A tryptophan on one of the target's strands sits at the edge of a binding site built mostly from helices. The target is a winged helix-turn-helix domain-containing protein from Methanosarcina sp. Z-7115, and the binder is an 87-residue, three-helix minibinder. Every structure and binding effect here is computed, not measured.

Target sequence: MDMEDLNSKIGKTSRALYQKLEEGESALNRIISEKFSEGSSMDTEDLNLKIGEAAGVLYRRLEKGECTLSQIKNYLAENGFDASIAIMAIGWLAREDKIHAYKASNIWLLKLN

Starting binder: QEEKEEIIEIVEIIIEILQILAKILEESGGPSDAKILKRGLNVAQKIEEQIEEEGDEELDLAVKFVKYYIHFLKFLLKEIKKEIKKN

Folding the sequences together gives this model.
């Protein structure tokens, strides 16, 4: 579509996408409750520690100023965390309601609340 | 087995949303910011493949990836929607 308005598309579908994520989160929480009543594997505990470490590193970087997503990816890579861990570190801080984002001059910036 | 299928369905939702958001960020903010989403997409696809091929141990790891990917995606959707409404 040559006149597709990406903003209009995300606006119309964002409620549906968010709702799908909430349904997925509910299903996930149910699975976690049933599965983790028996304990976690050592590999999953290592992942949690790594995500928490990356979230702490990211938090301390954001105390110094705002970052683009690219800057976050690069900074965490310099600190030994790949892009997937960086995504999850952002998710960790977002779940704790510690960050927000805004757009300035065609650039998305993340900062501490 | 039914847990496995539920997790796969959630991962497919994550993949769909990552594709949409990568396109949005590439067109609005440029390709450098979309790179983190494209790498996340590759990892989500590998997680899905591993769940389909492997046993229950990969399911535990998949649950951890999925949990924080969901939080990340909800955050981005919320912030992008908020920015669209400002304009």
């Amino acid at each position: 579509m040559d006149m597709e308005d990406l903003n209009s598309k995300i606006g119309k579908t964002s409620r549906a996408l968010y709702q799908k994520l909430e349904e997925g989160e509910s299903a996930l929480n149910r699975i976690i409750s049933e599965k983790f009543s028996e304990g976690s594997s050592m590999d999953t505990e290592d992942l949690n520690l790594k995500i928490g470490e990356a979230a702490g590193v990211l938090y301390r970087r954001l105390e110094k100023g705002e970052c683009t997503l690219s800057q976050i990816k690069n900074y965490l890579a310099e600190n030994g965390f790949d892009a997937s861990i960086a995504i999850m570190a952002i998710g960790w801080l977002a779940r704790e309601d510690k960050i927000h984002a805004y757009k300035a001059s065609n650039i998305w910036l993340l900062k501490l609340n | 087995q039914e847990e496995k299928e539920e997790i796969i369905e959630i991962v497919e939702i994550i993949i769909e949303i990552l594709q949409i958001l990568a396109k949005i960020l590439e067109e609005s903010g440029g390709p450098s910011d979309a790179k983190i989403l494209k790498r996340g997409l590759n990892v989500a696809q590998k997680i899905e493949e591993q769940i389909e091929e492997e046993g229950d141990e990969e399911l535990d790891l998949a649950v951890k990836f999925v949990k924080y990917y969901i939080h990340f995606l909800k955050f981005l959707l919320k912030e992008i929607k908020k920015e669209i409404k400002k304009n």

That tryptophan, Trp108, meets the binder's third helix, which runs across the site with the other two alongside. Each step modifies the current lead, the best design so far, and is judged against it.

## Step 1: Ile24→Met

Under Ile24→Met, the interface is predicted to become stronger. In helix 1, isoleucine rests against target Leu6 and Ile10, whereas methionine grazes target Trp108. A flexible, unbranched chain may fit this nonpolar spot more easily, though the contacts do not explain the gain. This variant becomes the current lead.

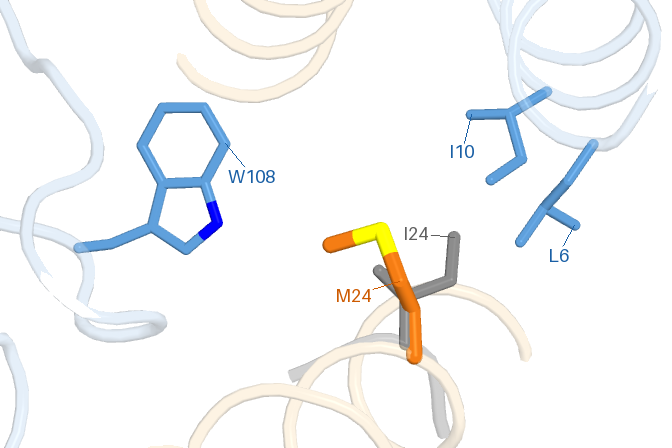
Ile24→Met beside target Leu6, Ile10 and Trp108, with the old side chain gray, the new one orange and target residues blue. Throughout, dashed lines are the polar contacts of just the one model drawn; the text goes by what most predictions agree on, which may be fewer bonds.

## Step 2: Lys78→Leu

With Lys78→Leu, the modelled binder performs like the current lead. On helix 3, lysine only brushes target Tyr18, while leucine settles against it. Leucine is a reasonable partner for an aromatic ring, but the added contact brings no evident benefit, and the swap is dropped.

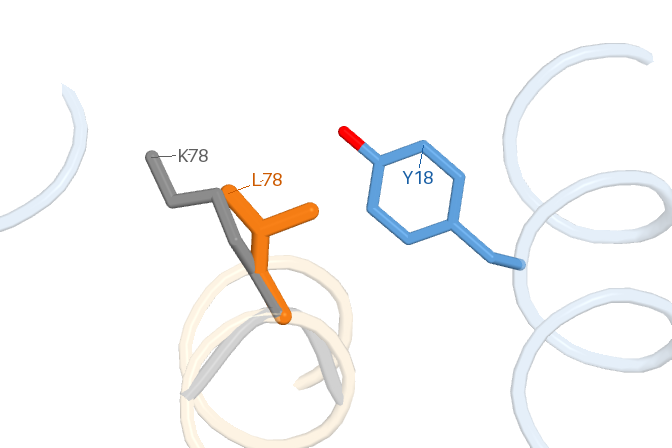
Lys78→Leu beside target Tyr18.

## Step 3: Leu77→Ser and Glu79→Arg

As a result of Leu77→Ser and Glu79→Arg, much predicted affinity is lost. The variant has no reliable bound structure. In the current lead, Leu77 lies against target Leu17 and Tyr18, and Glu79 contacts target His100 and hydrogen-bonds to the backbone of Ala101. Serine offers little nonpolar surface, and arginine cannot accept a hydrogen bond as glutamate does. Either could be responsible, and neither is kept.

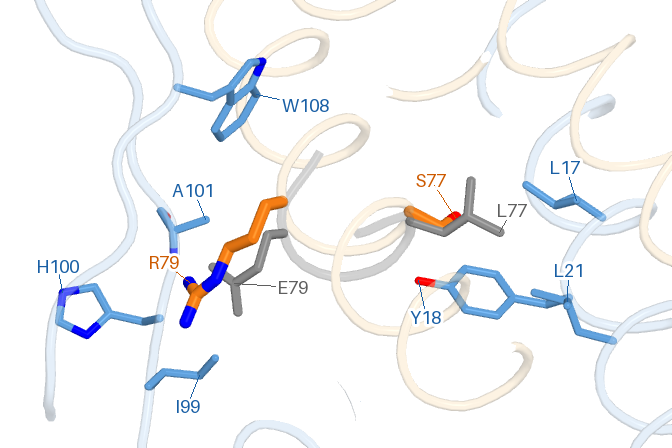
Leu77→Ser and Glu79→Arg amid target Leu17, Tyr18, His100 and Ala101.

## Step 4: Glu16→Ser and Ile36→Lys

The computed effect of Glu16→Ser and Ile36→Lys on binding is a large reduction. Again the binder cannot be placed with confidence. Serine gives up the charge that pairs Glu16 with target Lys20. Lysine puts a positive charge on helix 2 where Ile36 nestles among target Leu69, Lys73 and Ile87. Both are plausible costs, and the pair is discarded.

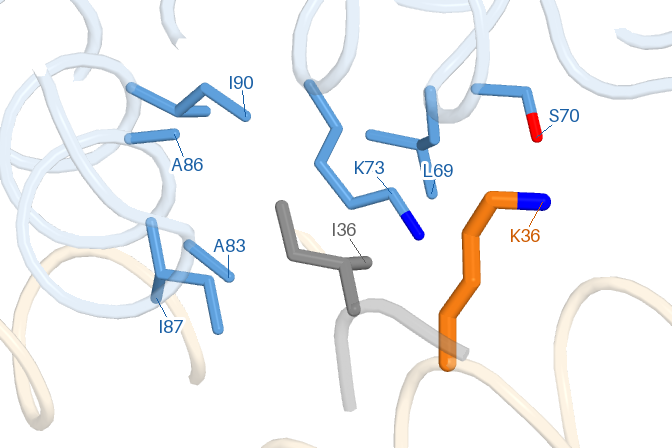
Ile36→Lys near target Leu69, Lys73 and Ile87.

## Step 5: Ile20→Val and Arg39→Lys

For the Ile20→Val and Arg39→Lys variant, we'd expect binding on par with the current lead's. Valine on helix 1 still reaches target Leu17, and lysine on helix 2 still leans on target Ala83. Both swaps preserve the character of the side chain, which probably explains the tie. The lead is unchanged.

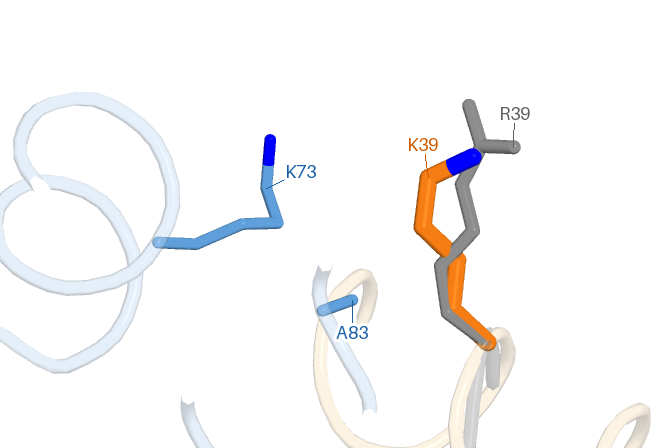
Arg39→Lys beside target Lys73 and Ala83.

## Step 6: Gly40→Ala

Gly40→Ala comes out strongly unfavorable for predicted binding. Both residues make only glancing contact with target Ile87, but the neighbors on helix 2 change. Binder Ile36 loses Ile87, and binder Arg39 leaves target Ala83 and sits near the like-charged Lys73. Even a methyl group seems enough to disturb the seating of this helix, so glycine stays.

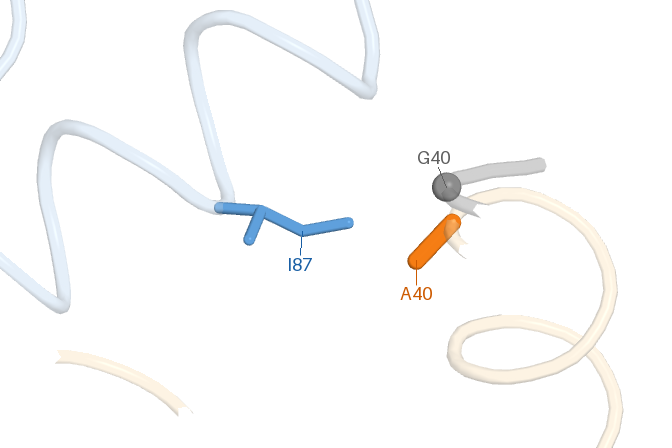
Gly40→Ala beside target Ile87.

## Step 7: Asp60→Ser and Lys64→Val

Under Asp60→Ser and Lys64→Val, the modelled interface becomes stronger. Position 60, early in helix 3, trades a salt bridge with target Lys35 for contact with target Phe36. Valine keeps lysine's contacts with target Thr44 and Leu47 without bringing a charge. Binder Leu61 also reaches Leu47, and binder Tyr68 gains a hydrogen bond to target Arg95.

Uncharged side chains may suit this partly nonpolar patch, though neither swap can be credited alone. Both join Met24 in the current lead.

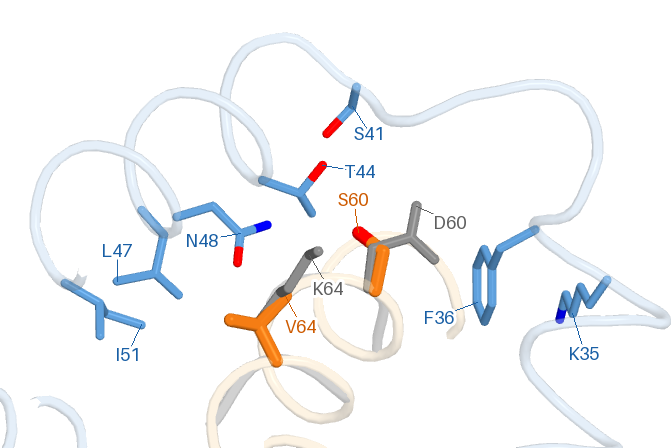
Asp60→Ser and Lys64→Val amid target Lys35, Phe36, Thr44 and Leu47.

## Step 8: Lys74→Arg

With Lys74→Arg, the binder is predicted to underperform the current lead. Lysine on helix 3 forms a salt bridge with target Glu25 while lying along target Tyr18 and Leu21. Arginine keeps the bridge but loses that packing, and binder Leu77 slips off target Ser14. The fit of the chain apparently matters as well as its charge, and lysine is retained.

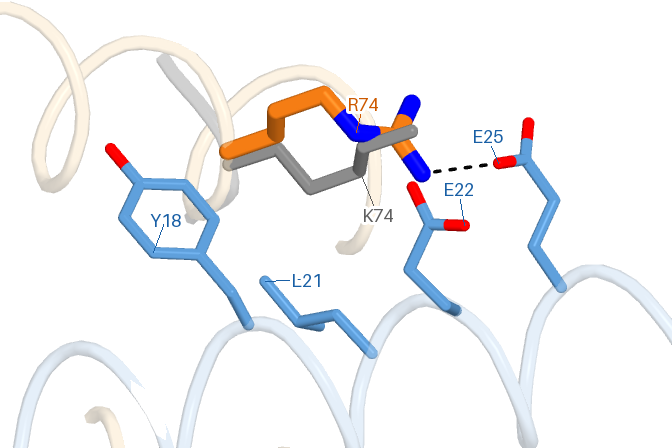
Lys74→Arg among target Tyr18, Leu21, Glu22 and Glu25.

## Step 9: Lys35→Gln and Phe65→Tyr

As a result of Lys35→Gln and Phe65→Tyr, predicted affinity is neither gained nor lost. On helix 2, neutral glutamine makes fuller contact with target Lys73 than lysine does. On helix 3, tyrosine preserves the ring's contacts with target Leu47 and Met88, so there seems to be room for its hydroxyl. Neither is carried forward.

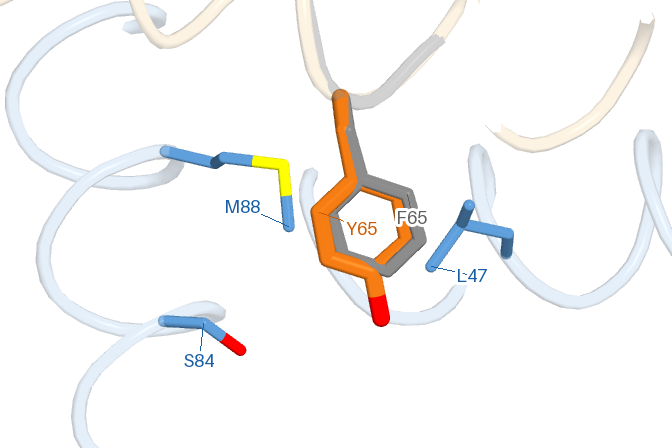
Phe65→Tyr beside target Leu47, Ser84 and Met88.

## Step 10: His71→Ala

The effect of His71→Ala on computed binding is neutral. Alanine in the middle of helix 3 still touches target Gly91 and Arg95, suggesting that the helix lies close enough to manage without the ring. Binder Tyr68 loses its hydrogen bond to Arg95 at no apparent cost. The lead keeps histidine.

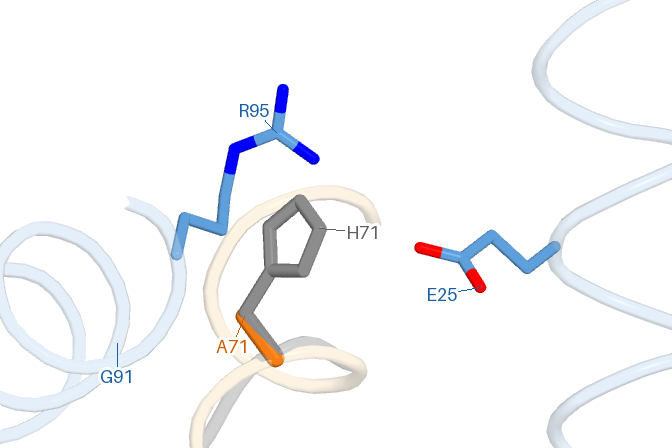
His71→Ala near target Glu25, Gly91 and Arg95.

## Step 11: Ser28→Leu and Lys74→Arg

For the Ser28→Leu and Lys74→Arg variant, we'd expect weaker binding than the current lead's. Position 28 on helix 1 exchanges contact with target Met3 for a backbone hydrogen bond with target Lys103. Binder Asp33 moves its hydrogen bond from the backbone of target Ser70 to that of Trp108, suggesting a local rearrangement. Arg74 again loses target Tyr18 and Leu21. Since arginine alone is unfavorable in the model, leucine's share is unclear. Both are dropped.

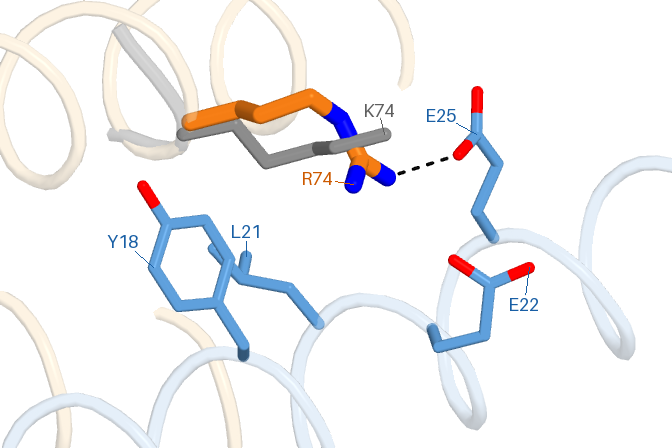
Lys74→Arg among target Tyr18, Leu21, Glu22 and Glu25.

## Step 12: Gly40→Ala

Gly40→Ala, now alongside Ser60 and Val64, is unfavorable for predicted binding. Alanine holds no consistent contact with the target, where glycine skims Ile87. Binder Arg39 again leaves target Ala83, and binder Tyr68 disengages from target Arg95. The penalty is milder than in step 6, but likewise points to disturbed neighbors. Glycine remains.

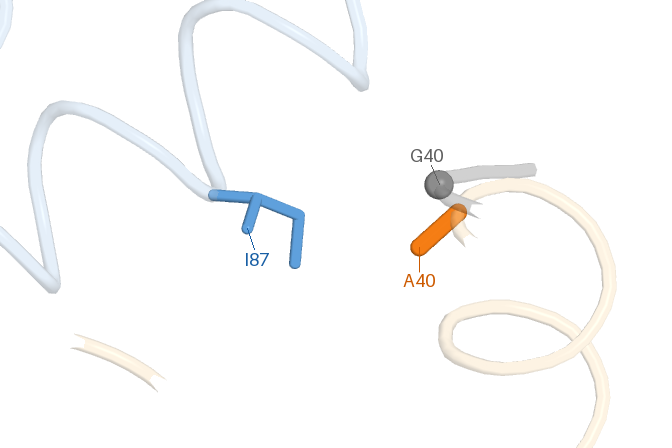
Gly40→Ala next to target Ile87.

## Step 13: Tyr68→Trp

Under Tyr68→Trp, the predicted interface becomes neither stronger nor weaker. The larger ring on helix 3 keeps tyrosine's contacts with target Ile51, Met88, Trp92 and Arg95, adds Gly91, and hydrogen-bonds to Asn48 instead of Arg95. This pocket appears to accept either aromatic, and the lead keeps tyrosine.

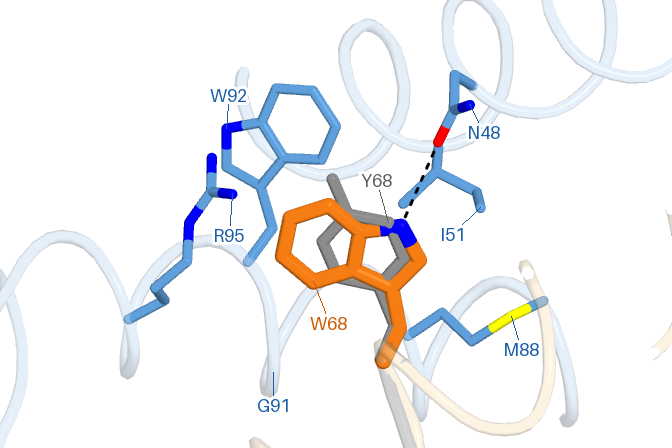
Tyr68→Trp amid target Asn48, Ile51, Met88, Gly91, Trp92 and Arg95.

## Step 14: Val63→Leu

With Val63→Leu, the modelled binder falls far short of the current lead. Valine on helix 3 fits against target Leu28 and Ile32, while the leucine variant yields no dependable complex. Both residues are hydrophobic, so shape is the likely problem: leucine reaches farther and may crowd the target helix. Valine stays.

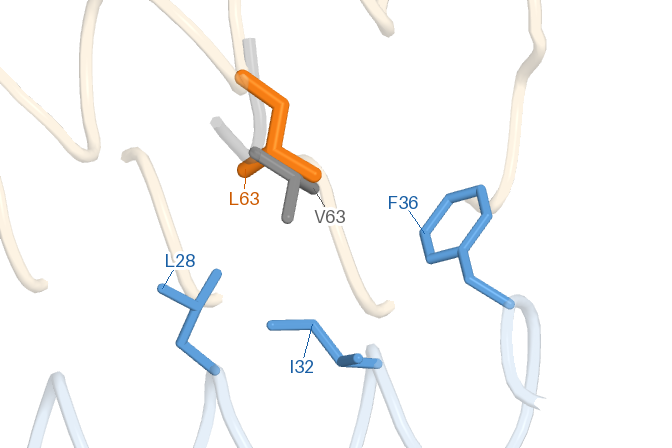
Val63→Leu, laid onto the earlier design's pose, beside target Leu28, Ile32 and Phe36.

## Step 15: Lys82→Glu and Glu83→Gln

Lys82→Glu and Glu83→Gln leave computed affinity essentially where it is. Near the end of helix 3, position 82 gives up only a faint contact with target His100. Gln83 reproduces glutamate's packing against target Lys103 and Trp108 and its hydrogen bond to the Lys103 backbone. An amide can also accept that bond, so the charge may be dispensable. The pair is not adopted.

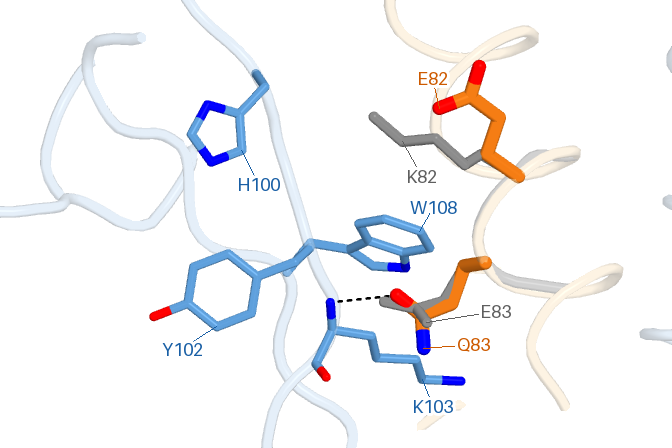
Lys82→Glu and Glu83→Gln near target His100, Lys103 and Trp108.

## Step 16: Glu3→Gln

The predicted effect of Glu3→Gln on binding is neutral. At the start of helix 1, glutamate touches target Ile31 and Lys35. Glutamine keeps Ile31 and hydrogen-bonds to target Glu34, which its amide can do as a donor. The exchange looks even, and the lead stands.

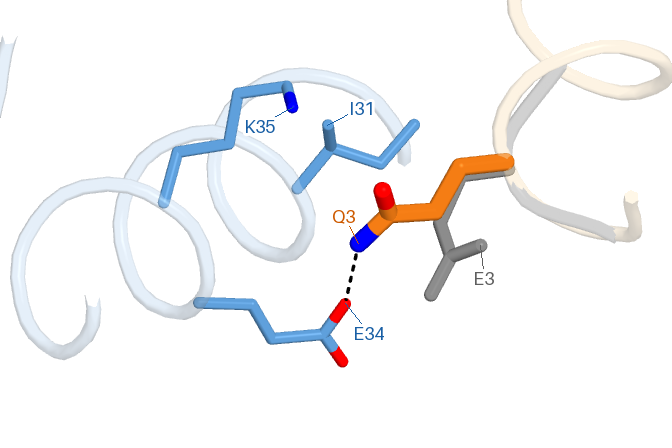
Glu3→Gln beside target Ile31, Glu34 and Lys35.

## Step 17: Lys67→Leu

For the Lys67→Leu variant, we'd expect binding to match the current lead's. Lysine on helix 3 sits near the like-charged target Arg95, and leucine removes that pairing and rests on target Leu28. The chemistry looks helpful, and the contacts do not explain the lack of gain. The swap is set aside.

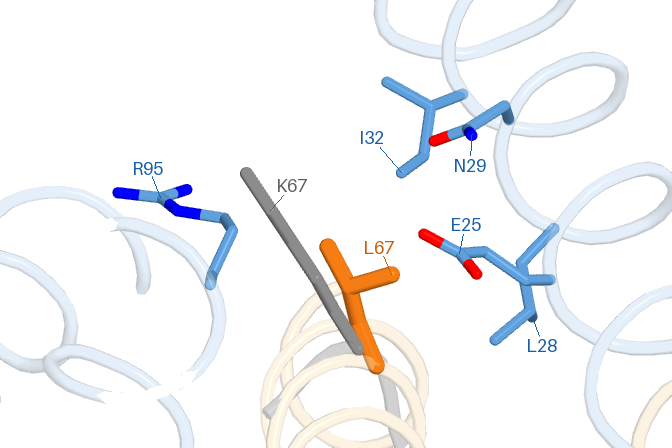
Lys67→Leu near target Leu28, Ile32 and Arg95.

## Step 18: Gly40→Glu

Gly40→Glu is computed to be unfavorable for binding. Unlike glycine, glutamate engages the target fully, hydrogen-bonding to Ser84 and lying against Ile87. However, binder Ile36, Arg39 and Val43 lose target Ile87, Ala83 and Ser84, respectively. As with alanine, a side chain here seems to displace the surrounding helix 2 contacts. Glycine is kept.

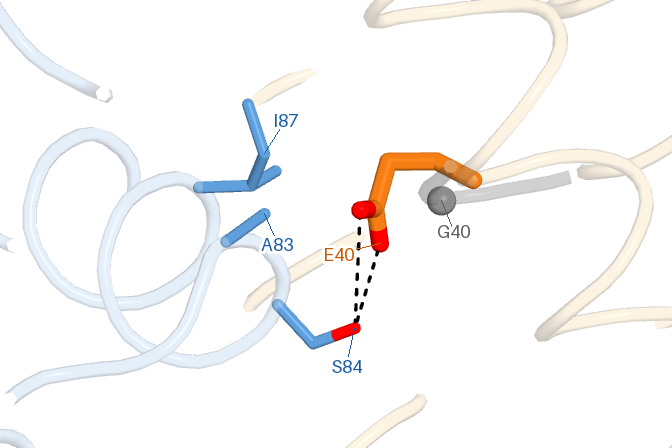
Gly40→Glu beside target Ala83, Ser84 and Ile87.

## Step 19: Lys67→Gln

Under Lys67→Gln, the modelled interface is no stronger and no weaker. Like leucine, glutamine removes the positive charge near target Arg95 and touches target Leu28. With charged, nonpolar and polar residues faring alike, any repulsion here is probably minor. The lead is unchanged.

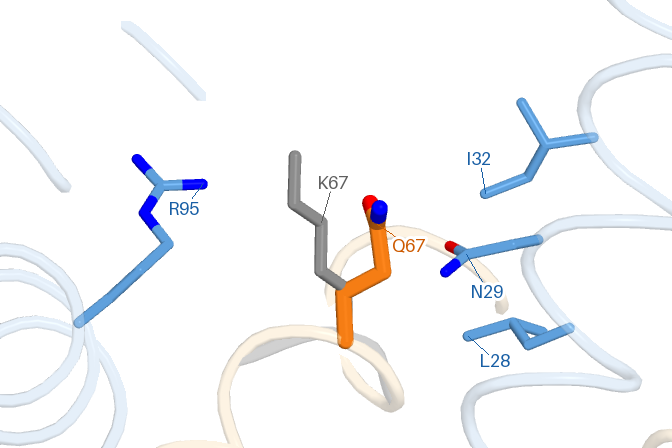
Lys67→Gln near target Leu28, Ile32 and Arg95.

## What the target wants

The best design is the lead from step 7, carrying Ile24→Met, Asp60→Ser and Lys64→Val. It is predicted to bind far better than the starting binder, with a confidently modelled interface.

Final binder: QEEKEEIIEIVEIIIEILQILAKMLEESGGPSDAKILKRGLNVAQKIEEQIEEEGDEELSLAVVFVKYYIHFLKFLLKEIKKEIKKN

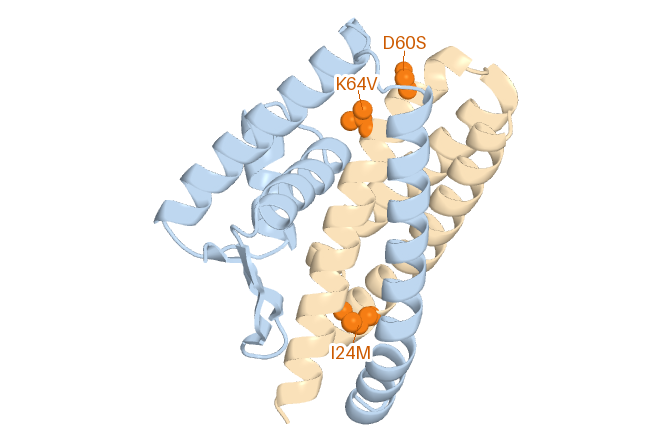
The final complex, with the target pale blue, the binder pale orange and side chains that differ from the start as orange spheres.

The predictions favor a largely nonpolar helix 3 as the main contact surface. Binder positions 65 and 68 hold aromatics around target Met88, with some freedom in which ring is used. Binder Tyr69, Phe72 and Phe75, never varied, cover the target from Ile87 to Ala101. Position 63 favors compact valine, and position 74 favors lysine, which combines packing with a salt bridge. Serine at 60 and valine at 64 are favored as a pair.

On the flanking helices, the predictions favor methionine over isoleucine at 24 and glycine at 40. Hydrophobic Ile36 and Leu77 and acidic Glu16 and Glu79 are worth preserving, though each was changed only alongside another residue. Binder positions 3, 67, 71 and 78 tolerate the swaps tried without predicted gain.

The changes to avoid are added bulk at 40 or 63, arginine at 74, and the pairings of Ser77 with Arg79 and Ser16 with Lys36. In these models, a new contact is worth little if it unseats the packing around it.